# Reshaping a minibinder against a DeoR C-terminal sensor domain-containing protein

The target was a bacterial DeoR C-terminal sensor domain-containing protein, or possibly a single domain of it.

Target sequence: MKNIDPKRYNLSSRTILRQIGKNNISIIVDRKSRIIMKDGQRIMKQAQAIHQINSNMKITVLTSAPVCSKTRAFLLEKNIFIKEL

Starting minibinder, 74 residues: SEEMKELVSAAVEDMLKVPPETFIKAAMNNFKRDEALFIKDYILKNVKDPKKRKKKLEIFELLMEAYKKAEANQ

The site on the target centred on F81, an aromatic strand residue. Around it lay a helix bearing R72, A73, L76 and E77, the terminal residues I82 to E84, and a stretch from I20 to N24. The binder covered this surface with its first two helices and the adjoining loops.

All structures and outcomes described here were computed, and none was measured in an experiment. Each step made one or two replacements in the parent, the best design up to that point.

## Step 1: L7V and F31D

With L7V and F31D, the binder's predicted affinity fell sharply. In the parent, L7 on helix 1 and F31 just beyond helix 2 both rested against target F81. The variant could not be placed reliably on the target. Shortening one hydrophobic side chain and making the other charged probably stripped cover from the ring, though the two effects were not separated.

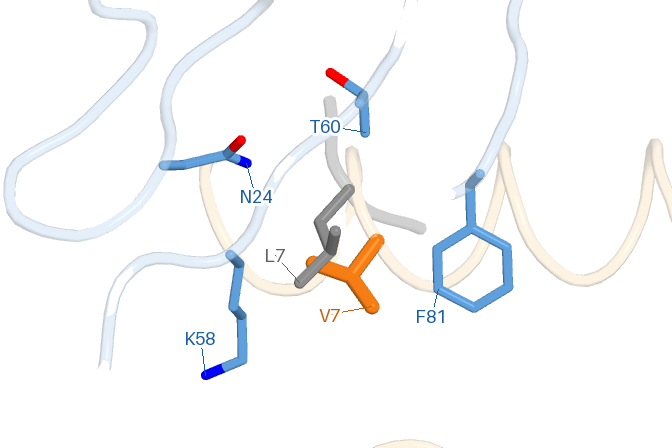
L7V near target N24, K58, T60 and F81, with the old side chain gray, the new one orange and target residues blue. Dashes in these pictures mark polar contacts in a single prediction; the description keeps to bonds found in a majority of the models.

## Step 2: K17E

With K17E in place, predicted binding dropped steeply. Binder K17, in the loop after helix 1, lay against target R72 despite their shared positive charge. Glutamate might seem the natural partner for arginine, but it only leaned on R72 and formed no salt bridge. Binder T22 even gained a hydrogen bond to target E77, so the contacts did not explain the loss.

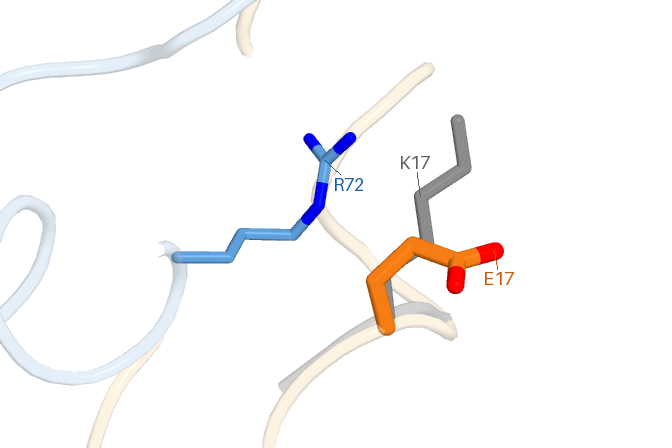
K17E beside target R72.

## Step 3: K17A

The K17A variant was predicted to bind the target less well, and the starting design remained the parent. Alanine still touched target R72. Elsewhere, binder D14 and T22 gained contacts, while binder E3 lost a hydrogen bond to the backbone of target N23. Neither reversing nor removing the charge had helped, which suggested that lysine contributed more than any repulsion cost.

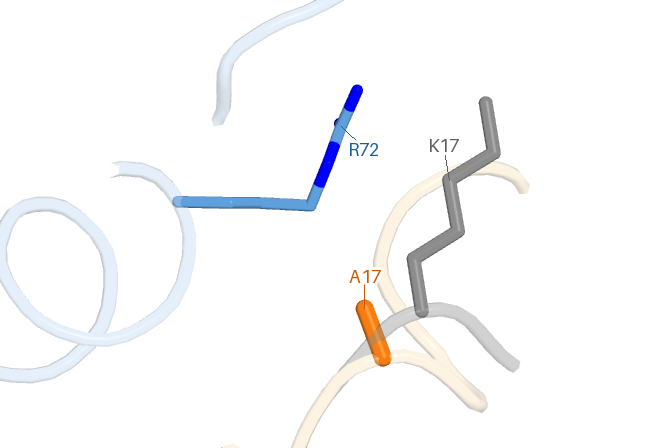
K17A beside target R72.

## Step 4: L7T and K17P

The L7T and K17P mutant was classed as strongly affinity-reducing in the prediction. The parent's L7 had touched target F81 and its K17 target R72, but the variant gave no dependable complex. Threonine is smaller and more polar than leucine, and proline restricts the backbone of a loop, so either could have disturbed the fit.

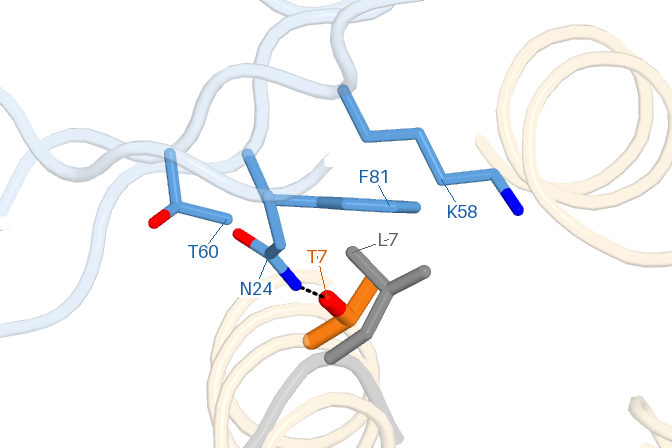
L7T near target N24, K58, T60 and F81.

## Step 5: D14N and K56A

Judged against the parent, the D14N and K56A variant had a firmer predicted hold, and both replacements were carried forward. On binder helix 1, D14 had formed a salt bridge with target R72. Asparagine made a hydrogen bond there instead, kept the contact with target F81 and the bond to the I82 backbone, and shifted its other packing from I82 to L76.

A neutral amide is cheaper to bury than a carboxylate, which may have suited this partly hydrophobic spot. However, position 56 on binder helix 4 changed too, and although it made no lasting target contact, its share could not be excluded.

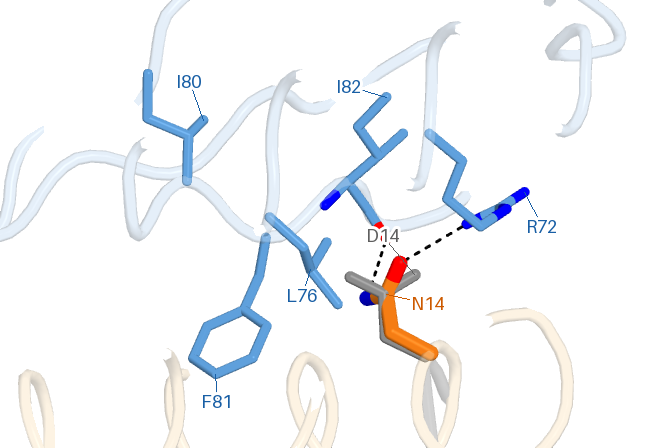
D14N among target R72, L76, F81 and I82.

## Step 6: V18W and N30F

With V18W and N30F, computed affinity fell a long way. Binder V18 had nestled against target R72, A73 and L76, while N30 on helix 2 had touched target F81 and hydrogen-bonded with K58 and N79. No trustworthy arrangement emerged for the variant. The large rings may have crowded the interface, and phenylalanine also lacks asparagine's hydrogen-bonding amide.

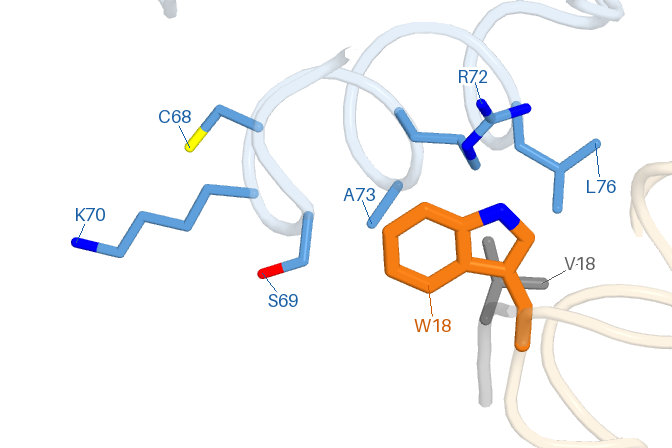
V18W near target S69, R72, A73 and L76.

## Step 7: E3R and K25H

With E3R and K25H in place, modelled binding fell heavily. Early in helix 1, binder E3 had hydrogen-bonded to the backbone of target N23 and N24. Arginine stayed against target G21 and N24 but bonded only through its own backbone, plausibly because its side chain cannot accept hydrogen bonds as a carboxylate does. On helix 2, H25 gained a bond to target N79, while binder N30 lost its bond to target K58.

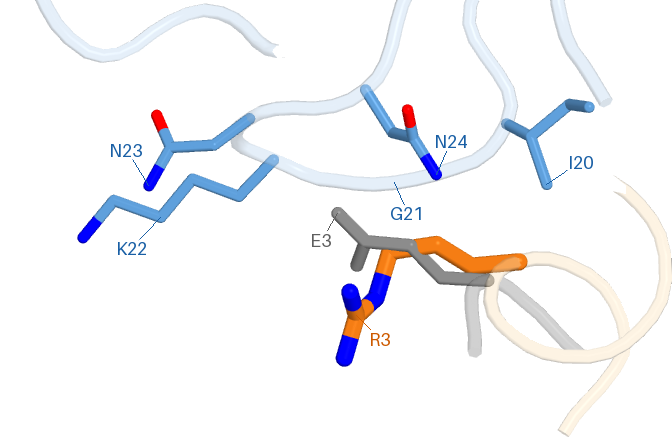
E3R beside the target stretch from I20 to N24.

## Step 8: L7I and N30S

The L7I and N30S variant was expected to bind worse than the parent. Isoleucine at position 7 met target N24 and K58 instead of F81. Serine at position 30 kept its contacts with target K58 and F81 but lost the bond to the N79 backbone, perhaps for lack of reach. Binder F23 also left target F81, so even these conservative replacements seemed to loosen the packing around the ring.

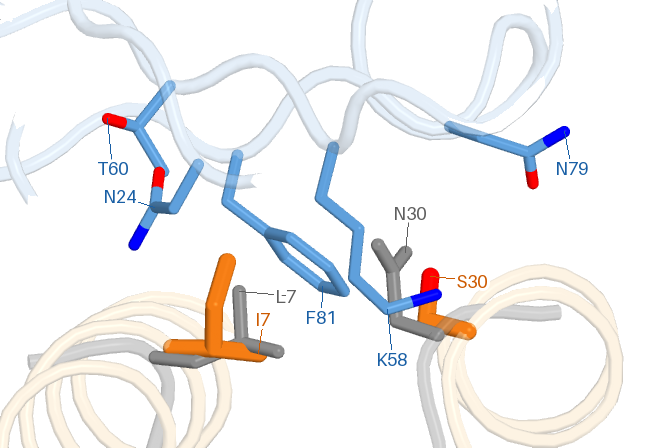
N30S and L7I near target N24, K58, N79 and F81.

## Step 9: D34E and K69E

The prediction classed the D34E and K69E mutant as affinity-enhancing, and it became the parent. Neither position, on binder helices 3 and 4 respectively, touched the target consistently before or after. Elsewhere, binder N14 gained packing against target I82, and binder K25 formed a salt bridge with target E77. A more negative binder might have suited this lysine- and arginine-rich target, but no direct contact accounted for the gain.

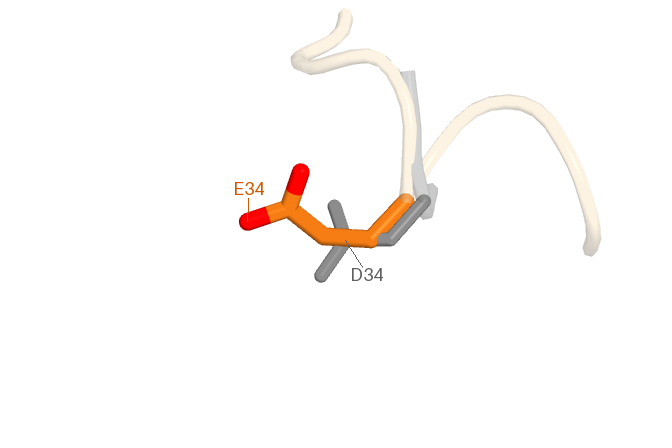
D34E, with no target residue near enough to be drawn.

## Step 10: V18W and N29Y

Compared with the parent, the V18W and N29Y variant's predicted hold was much looser. Tryptophan retained target A73 and L76 but traded R72 for S69. On helix 2, tyrosine touched target N79 without the hydrogen bond that N29 had made. Binder E3 and T22 also lost hydrogen bonds, although binder E13 gained a salt bridge to target R72. Both variants containing W18 had fared badly, hinting at limited room, but tryptophan was never tested alone.

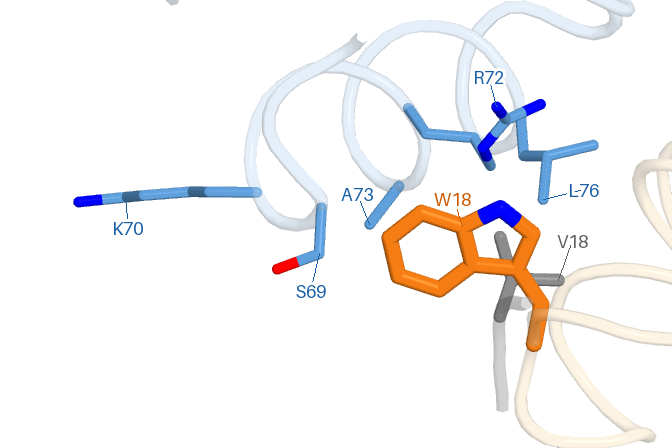
V18W beside target S69, K70, R72, A73 and L76.

## Step 11: E3T and E13Q

With E3T and E13Q, predicted affinity declined. The shorter threonine bonded to the backbone of target I20, giving up glutamate's bonds to N23 and N24. Further along helix 1, glutamine kept the contact with target K83 and the bond to the E84 backbone while removing a like-charge pairing with E84. That change looked chemically mild, making position 3 the likelier, though unproven, source of the loss.

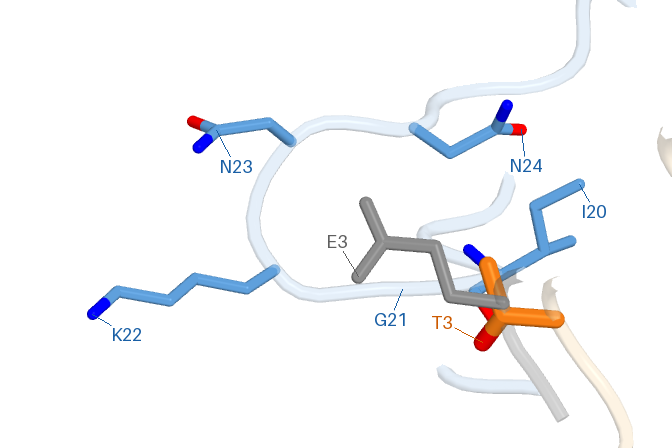
E3T beside target I20, G21, N23 and N24.

## Step 12: N14Q and K17S

With N14Q and K17S in place, computed binding weakened greatly. Glutamine, one carbon longer than asparagine, kept the bond to the backbone of target I82 but lost the hydrogen bond to R72 and the contact with L76. Serine hardly reached R72, against which lysine had rested. Loosening two contacts with the same target arginine may have been costly, and helix 2 also lost interactions with target E77 and F81.

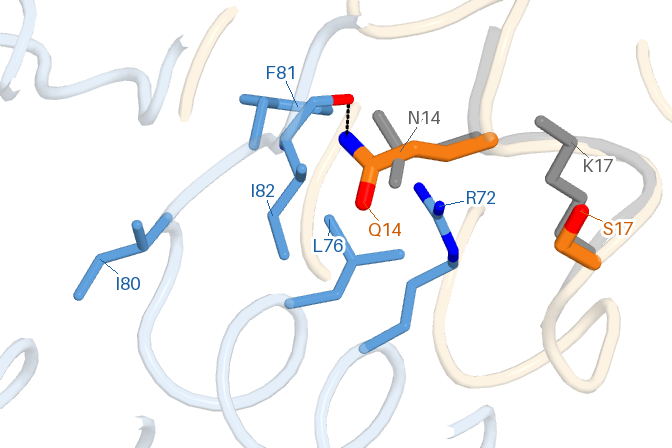
N14Q and K17S near target R72, L76, F81 and I82.

## Step 13: A66S

The A66S variant was predicted to bind about as well as the parent and was not carried forward. Neither alanine nor serine at this helix 4 position made a stable target contact. The salt bridge between binder K25 and target E77 disappeared without evident cost, suggesting that it contributed little.

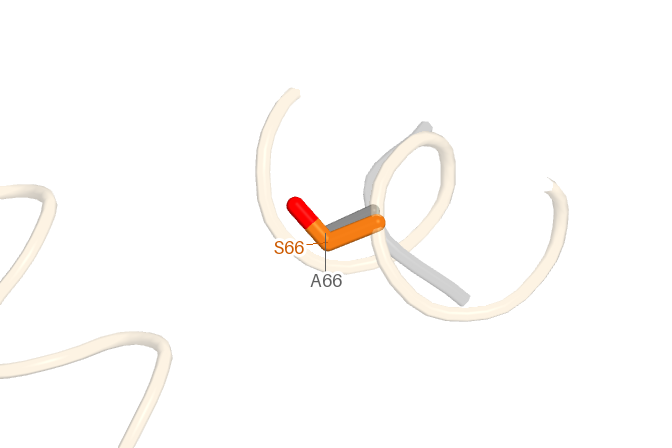
A66S, with no target residue within drawing range.

## Step 14: K5E

The K5E mutant came out as affinity-enhancing in the prediction and became the parent. Position 5 sat on helix 1 but had no persistent target contact as either residue. The bridge from binder K25 to target E77 was again lost, so the contacts offered no explanation. Longer-range attraction to the basic target was one possibility. Another was a steadier helix, since negative charge tends to be favorable near a helix's N-terminus.

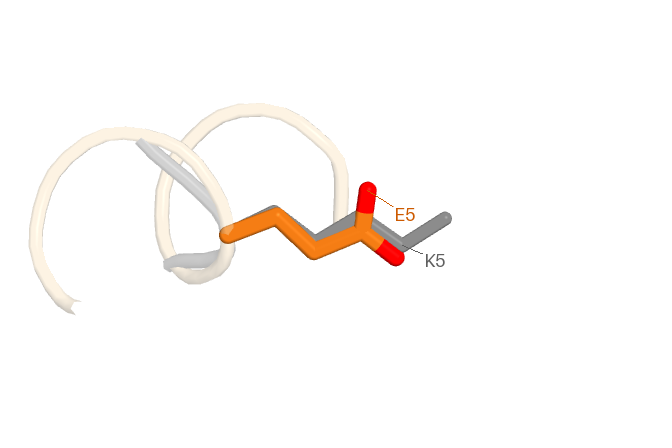
K5E, with no target residue close enough to appear.

## Step 15: V18M and A26Y

Set against the parent, the V18M and A26Y variant had a far looser modelled hold. Binder V18 had fitted against the target helix, and A26 on helix 2 against target L76 and F81. The variant's position on the target was too uncertain to read contacts from. Both replacements added bulk where small side chains had met L76, which could have held the surfaces apart.

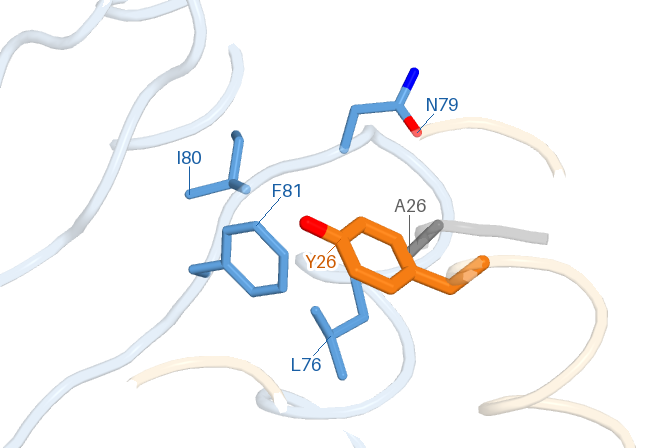
A26Y near target L76, N79, I80 and F81.

## Step 16: E3R and K25R

With E3R and K25R, expected affinity fell sharply. Arginine at position 3 touched target I20 and G21 but lost all of glutamate's hydrogen bonds to N23 and N24. Binder K25 had only grazed target E77 and N79, whereas R25 formed a salt bridge with E77. E3R had now accompanied a large loss twice, each time despite a new polar contact at position 25, which pointed to the glutamate's importance without isolating it.

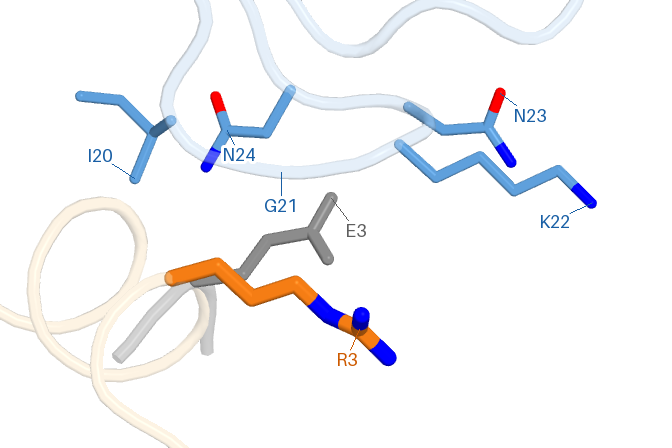
E3R near target I20, G21, K22, N23 and N24.

## Step 17: S9R and E13L

With S9R and E13L in place, predicted binding fell far below the parent's. On helix 1, S9 had hydrogen-bonded to target K83, and E13 had lain against K83 while bonding to the E84 backbone. No reliable bound structure was obtained. Arginine would bring positive charge near K83, and leucine's side chain cannot hydrogen-bond, so both may have been poor matches for this polar edge.

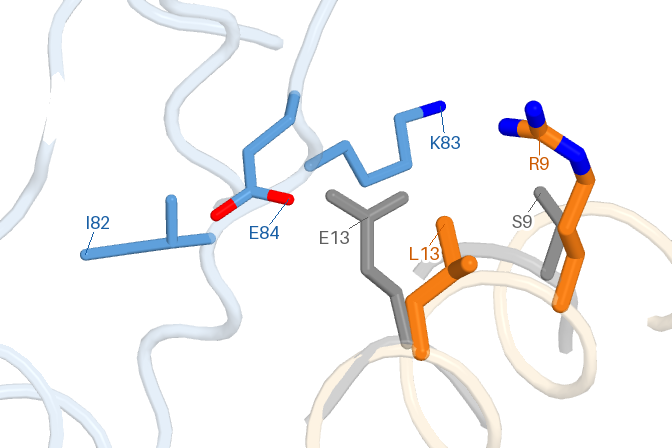
E13L and S9R beside target I82, K83 and E84.

## The final design

The best design came from step 14 and carried K5E, D14N, D34E, K56A and K69E. It was predicted to bind far better than the start, with a confidently modelled interface. Of the replaced residues, only N14 was in steady contact with the target.

Final sequence: SEEMEELVSAAVENMLKVPPETFIKAAMNNFKREEALFIKDYILKNVKDPKKRKKALEIFELLMEAYKEAEANQ

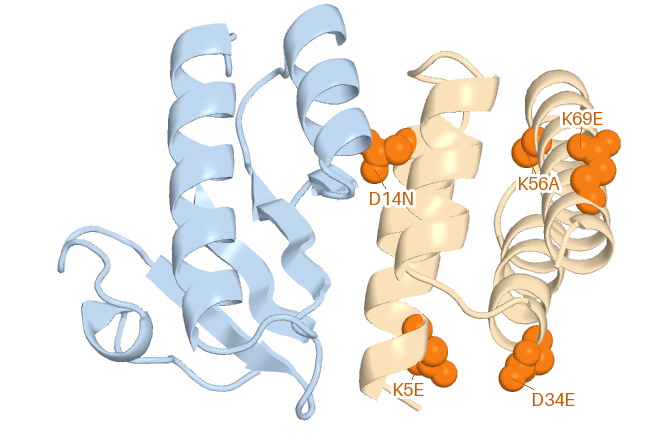
The final complex, with the target pale blue, the binder pale orange and the side chains that differ from the start as orange spheres.

## What this target wanted from a binder

The predictions favored a close, largely hydrophobic fit over target F81 and L76, supplied by binder L7, F23 and F31 together with the small A10, A11, V18 and A26. Variants with added bulk at 18, 26 or 30, or a beta-branched residue at 7, all lost ground, although each contained two replacements.

Around that core, the favored binder residues were polar: E3 for the backbone of target N23 and N24, N14 for R72 and the I82 backbone, N29 and N30 for N79, and E6, S9 and E13 for K83 and E84. At binder position 17, lysine was preferred to glutamate or alanine, even beside a target arginine.

Away from the contacts, the predictions favored fewer lysines on the binder. Every improving step removed one, though only K5E did so in isolation. They argued against enlarging the snug core residues or giving up hydrogen bonds to the target's backbone, even when a new salt bridge appeared in exchange.